A tyrosine set among arginines and lysines is the landmark of this site: aromatic in the middle, strongly basic on both sides, with a few acidic residues close by. It belongs to a PB1 domain-containing protein from Euteleostomi, and PB1 domains are well known for pairing with one another through basic and acidic surfaces. The binder is an 80-residue helical miniprotein. Everything reported here about structure and binding is computed; nothing has been measured.

Target sequence: MSRHQRTPLKNEETMVEVKSKFEAEYRRFALKKNGAGGFEEFYQLLQTIHRIPGVDFWLGYADVHGDLLPINNDDNFHKALSSANPLLRIIIQKRVTILSTGGIMCHGRC
Starting binder sequence: PSLLEKFLRVLRNQDIYTDEELEEIRRYVESGKPSLSRVMINAFGYGYSGMSVDEMLAYLRKYDPNAFTREELEEILRSQ

The tyrosine is the target's Y26, and its basic neighbors are K19, K21, R27 and R28. In the starting design, helix 2 of the binder brings E21 to K19 and E24 to K21, while I25 lies against Y26. The loop before that helix holds I16, whose backbone hydrogen-bonds to K19 and R89. Helix 3 and the loop after it cover the R27 and R28 side. Each candidate below is compared with the running best, which at first is this starting design.

The first candidate carries E24H/Y59N. On helix 2, E24 forms a salt bridge with the target's K21 and sits against A24; on helix 4, Y59 makes only slight contact with R28. The pair is predicted to bind worse, so the start remains the running best. The model does not settle on a placement for this variant. A likely factor is that histidine cannot offer K21 the full negative charge of glutamate, though Y59N may contribute too.

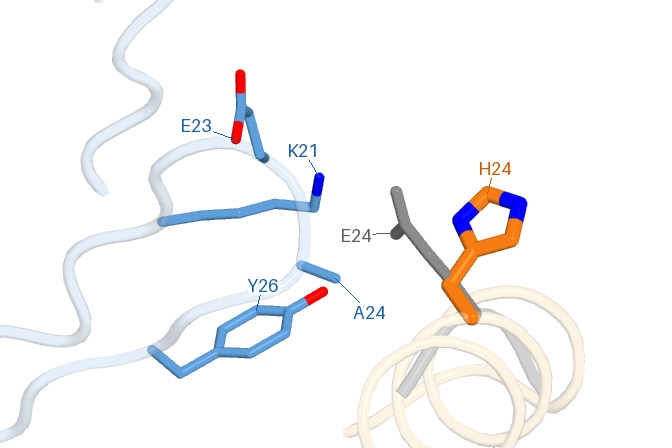
E24H laid onto the earlier pose, old side chain in gray and new one in orange, with the target's K21, E23, A24 and Y26 in blue. Only one of the repeated predictions is pictured each time, with dashes for its possible hydrogen bonds; the description keeps to bonds found in a majority of the models.

Next comes E21Q/Y48D. E21, also on helix 2, pairs with K19 and touches Y26, while Y48, in the loop after helix 3, rests on the target's I49. This candidate is computed to be unfavorable, and the running best stays as it is. Its pose is again uncertain. Glutamine keeps much of glutamate's shape but loses the charge that K19 can pair with, which may explain part of the cost; Y48D also removes an aromatic ring.

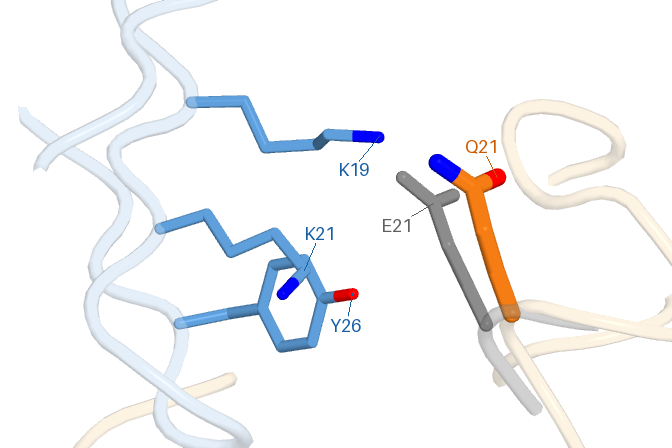
E21Q laid onto the earlier pose, with the target's K19, K21 and Y26.

The third candidate is a single mutation, S49R, in the loop after helix 3. S49 has no lasting contact with the target. The change is predicted to bind better, and S49R is carried forward. R49 now forms a salt bridge with the target's E17, although it also lies near the like-charged R28. The new pairing with E17 probably outweighs that repulsion.

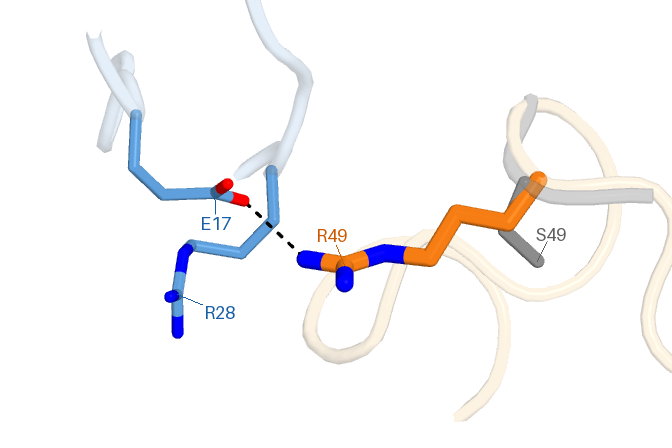
S49R, with the target's E17 and R28.

R49E then tests the opposite charge at the same place, where R49 holds E17 and sits close to R28. It is computed to be unfavorable, and R49 is kept. E49 finds no stable partner on the target, even though Y46 nearby gains a backbone hydrogen bond with R28 and a contact with I49. The simplest inference is that an acid here gives up the attraction to E17.

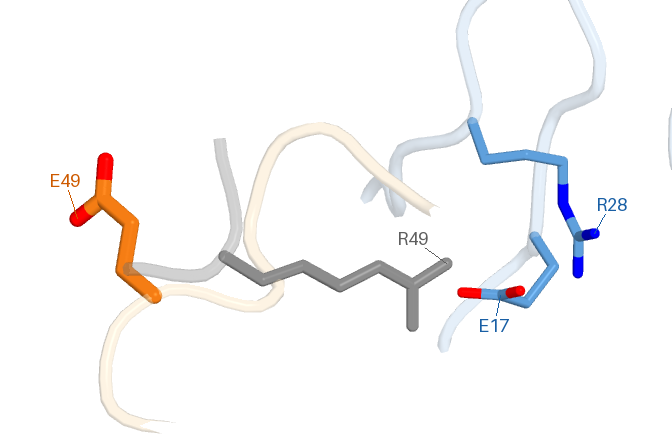
R49E, with the target's E17 and R28.

I25F/Y59Q follows. I25 packs against Y26 from helix 2, and Y59 grazes R28 from helix 4. The candidate is predicted to bind far worse and is set aside. No reliable pose emerges, so the new contacts cannot be read. Phenylalanine is bulkier than isoleucine and may not fit as well beside Y26, but the two mutations are not separated.

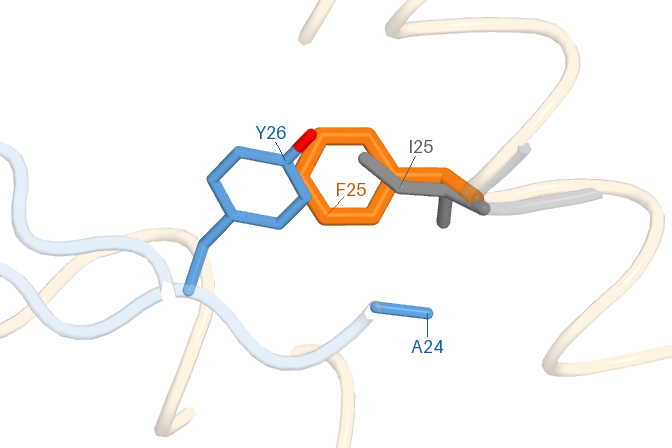
I25F laid onto the earlier pose, with the target's A24 and Y26.

The next candidate, Y48G/R49H, changes two neighbors in the loop after helix 3. In the running best, Y48 lies on the target's F29 and R49 pairs with E17. Together the mutations are computed to be highly unfavorable, leaving the running best in place. The variant's pose is unclear. Glycine has no side chain to cover F29, and histidine is a weaker positive partner for E17, so both changes plausibly cost something.

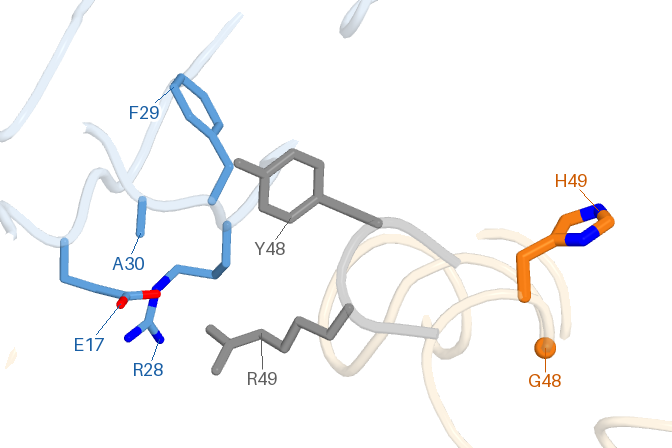
Y48G and R49H laid onto the earlier pose, with the target's E17, R28, F29 and A30.

A43R/R49E pairs a helix 3 mutation with one already seen alone. A43 shares a backbone-to-backbone hydrogen bond with Y26, and R49 again holds E17. The outcome is a far worse predicted affinity, and neither mutation is kept. The placement is not dependable. Since R49E alone is predicted to be only plainly worse, A43R probably adds a cost of its own, perhaps by bringing a large positive side chain toward a basic surface.

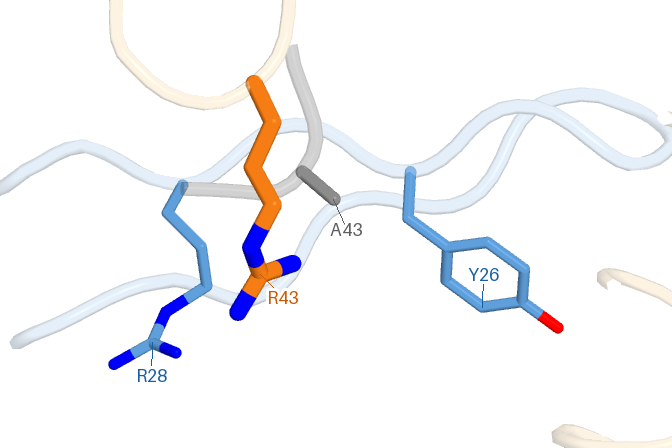
A43R laid onto the earlier pose, with the target's Y26 and R28.

I16L/G50N changes two loops. I16 hydrogen-bonds through its backbone to K19 and R89 and packs against K19, R28 and L87; G50 touches nothing on the target for long. This candidate is predicted to bind better, and both mutations join S49R in the running best. L16 keeps the backbone bonds and its contact with L87, Y17 gains one with R28, and A43 loses its backbone bond with Y26. N50 still has no direct contact. These mixed changes don't clearly explain the gain, nor show which mutation brings it.

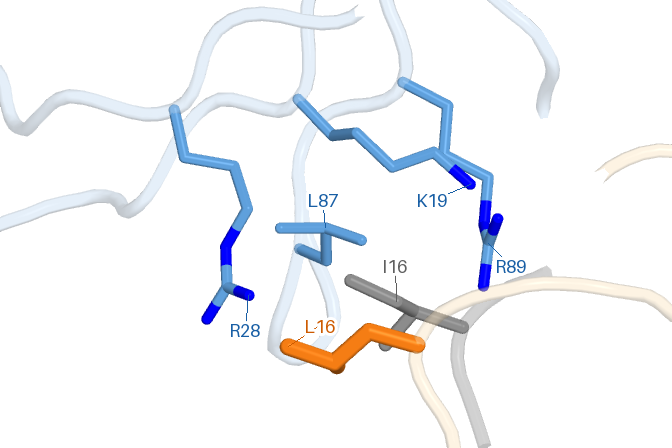
I16L, with the target's K19, R28, L87 and R89.

E21Y/F44L returns to helix 2 and adds a helix 3 position. E21 is still paired with K19 and touching Y26, while F44 has a slight contact with R28. The combination is computed to be highly unfavorable, so the running best stands. The model gives no trustworthy pose. Tyrosine could stack near Y26 but has no negative charge for K19, a plausible reason for at least part of the loss.

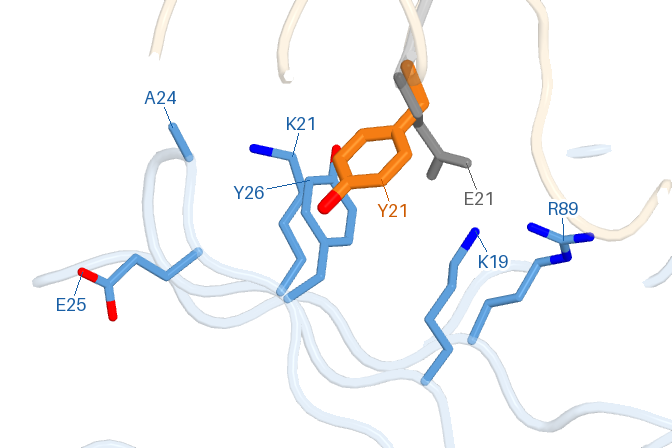
E21Y laid onto the earlier pose, with the target's K19, K21, A24, E25, Y26 and R89.

S37K stands alone, at a helix 3 position where S37 makes no steady contact with the target. It is predicted to bind worse and is not adopted. K37 makes no steady contact either, so the interface contacts don't explain the result.

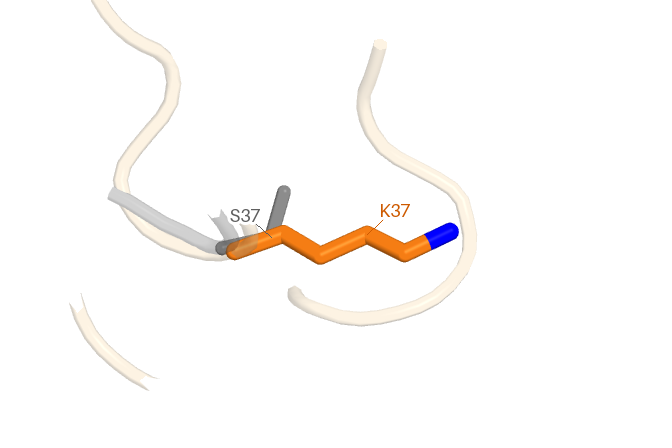
S37K, with no target residue close enough to be drawn.

L11S/L16F alters a helix 1 residue that brushes R28 and the loop residue that packs on L87 while its backbone bonds to K19 and R89. The pair is predicted to bind far worse, and L11 and L16 both stay. Its pose cannot be relied on. Serine gives up leucine's greasy bulk and phenylalanine adds a wide ring; either could be harmful, and they are not told apart.

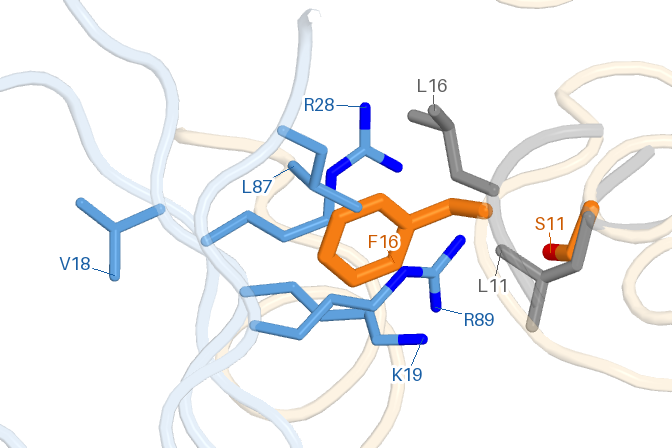
L16F and L11S laid onto the earlier pose, with the target's V18, K19, R28, L87 and R89.

In R49N/Y59R, the first mutation replaces the arginine paired with E17, and the second replaces the helix 4 tyrosine near R28. This is computed to be far less favorable than the running best, which does not change. Neither N49 nor R59 holds a target residue, and Y17 loses its contact with R28. Asparagine has no charge to offer E17, which likely accounts for part of the loss.

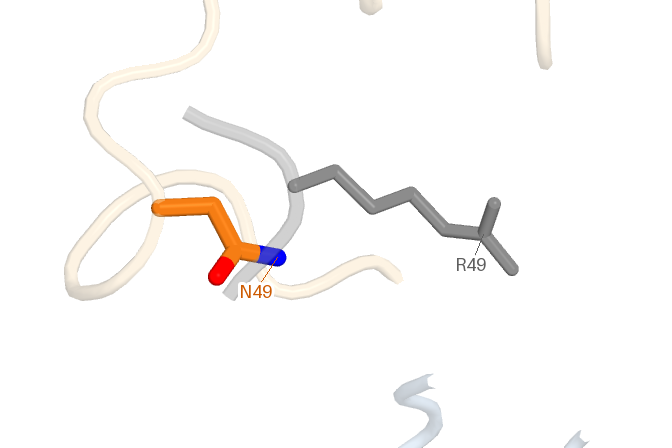
R49N, with the old binder laid onto the new pose and no target residue close enough to be drawn.

L16Y/I25L tries a ring at the loop position and a reshaped aliphatic residue on helix 2. L16 packs on L87 and bonds through its backbone to K19 and R89; I25 covers Y26. The candidate is predicted to bind far worse and goes no further. Yet Y16 keeps the backbone bonds and L87 and adds R28, and L25 still packs on Y26. The contacts therefore don't account for the drop.

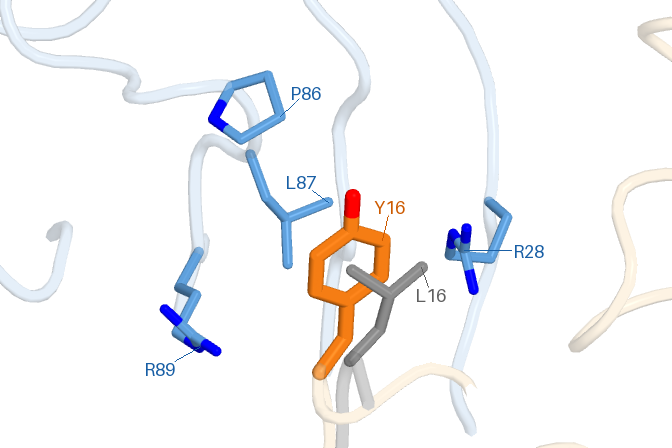
L16Y, with the target's R28, P86, L87 and R89.

E21Q comes back, now with R38M on helix 3. E21 pairs with K19 and touches Y26; R38 forms a salt bridge with the target's E25, though it lies near R27. The double mutant is computed to be highly unfavorable, and both charged residues remain. The pose is poorly defined. Each mutation removes a charge that has an opposite partner, which fits the result.

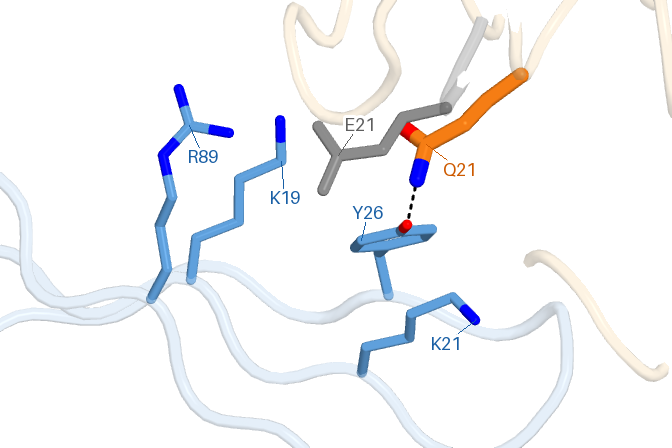
E21Q, with the target's K19, K21, Y26 and R89.

N42S/F44Y acts on helix 3. N42 packs on R27, hydrogen-bonds to it, and has a backbone-to-backbone bond with R28; F44 contacts R28 only slightly. Predicted binding is far worse, so the running best holds. No firm placement is found. Serine is shorter than asparagine and may not reach R27 as well, but F44Y could share the blame.

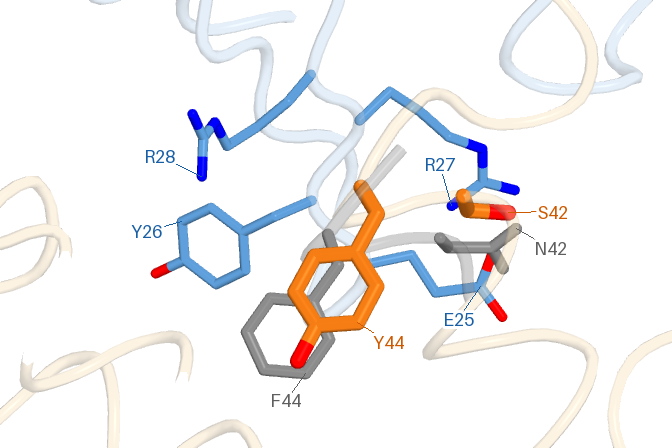
N42S and F44Y, with the target's E25, Y26, R27 and R28.

Y17Q/N42Y changes a loop tyrosine that touches K19, Y26 and R28, along with the same helix 3 asparagine. This too is predicted to bind far worse, and neither mutation is retained. The new contacts are uncertain. Glutamine lacks the ring that tyrosine lays against Y26 and its basic neighbors, and tyrosine is much larger than asparagine at 42; both are possible causes.

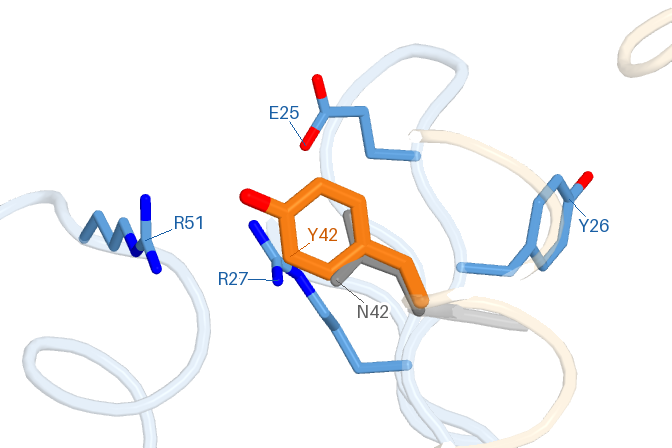
N42Y laid onto the earlier pose, with the target's E25, Y26, R27 and R51.

F44L/M56Q revisits position 44, where F44 lightly meets R28, and adds a helix 4 position, M56, with no steady target contact. The pair is predicted to bind far better and becomes the running best. The backbone of L44 now hydrogen-bonds to R28, and Y46 gains contacts with E17, F29 and A30, while Y28 loses its hydrogen bond to E25. Q56 remains without a partner. The smaller leucine may let this segment sit closer, but M56Q could also matter.

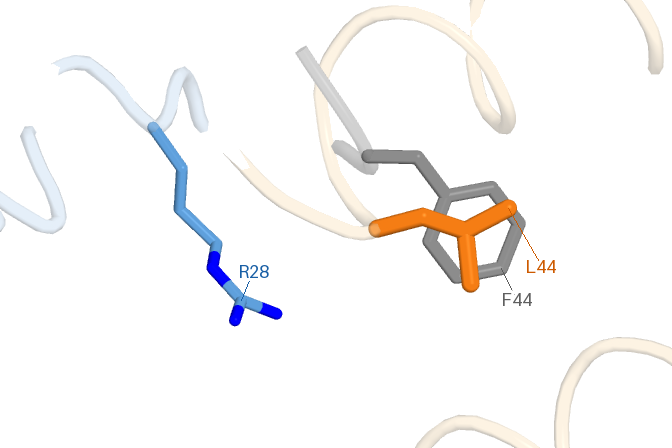
F44L, with the target's R28.

Finally, Y17W/Y46K replaces two loop tyrosines. Y17 touches K19, Y26 and R28; Y46 packs on E17, F29 and A30. The candidate is computed to be highly unfavorable, and the running best survives. W17 keeps K19 and Y26 but not R28, and K46 keeps only F29. Losing the ring at 46 probably weakens the cover over that patch, though the share of each mutation is unknown.

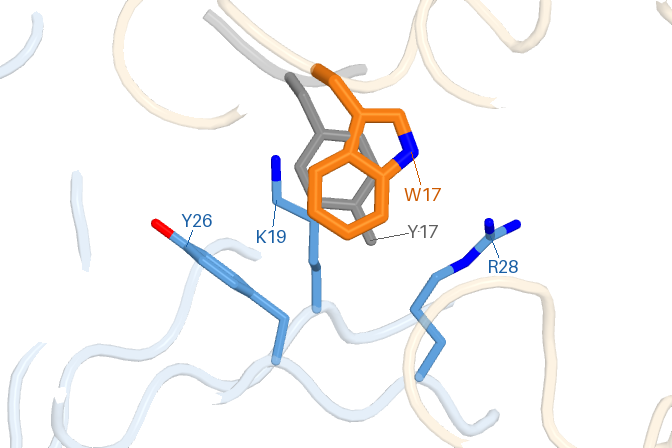
Y17W, with the target's K19, Y26 and R28.

The overall best is therefore the start plus I16L, F44L, S49R, G50N and M56Q, predicted to bind far better than the start.

Final binder sequence: PSLLEKFLRVLRNQDLYTDEELEEIRRYVESGKPSLSRVMINALGYGYRNMSVDEQLAYLRKYDPNAFTREELEEILRSQ

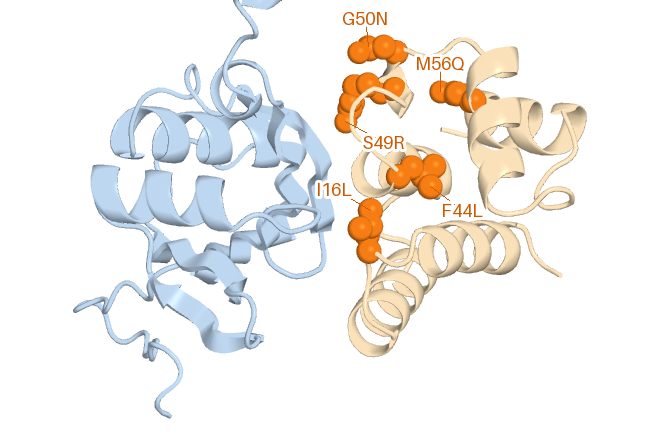
The whole final complex, target in pale blue and binder in pale orange, with the side chains that differ from the start as orange spheres.

The predictions favor a binder that answers the basic surface with acids and covers Y26 with nonpolar and aromatic groups. On helix 2, glutamate is favored at 21 and 24, facing K19 and K21: Q and Y at 21 and H at 24 all appear in losing candidates, though always with a second mutation. I25 fits against Y26, and neither F nor L improves on it in the pairs tried. At 16, a medium aliphatic side chain suits L87 while the backbone holds K19 and R89; leucine arrives in a gain shared with G50N, and F and Y appear only in large losses.

Tyrosine is favored at 17 and 46, and asparagine at 42 beside R27 and R28, again on evidence from paired mutations. Leucine at 44 is less settled: it features in a large loss with E21Y and a large gain with M56Q, which points to E21Y as the likelier problem. Position 49 has the clearest evidence, because S49R helps alone and R49E hurts alone. Even so, in the final model R49 no longer shows its salt bridge with E17 and lies near R27, so the reason for its benefit is less certain than the benefit itself.

What the predictions advise against is removing acids that face the lysines, placing an acid at 49, or adding positive charge without an acidic partner. S37K is a reminder that even a position without steady contact can carry a predicted cost.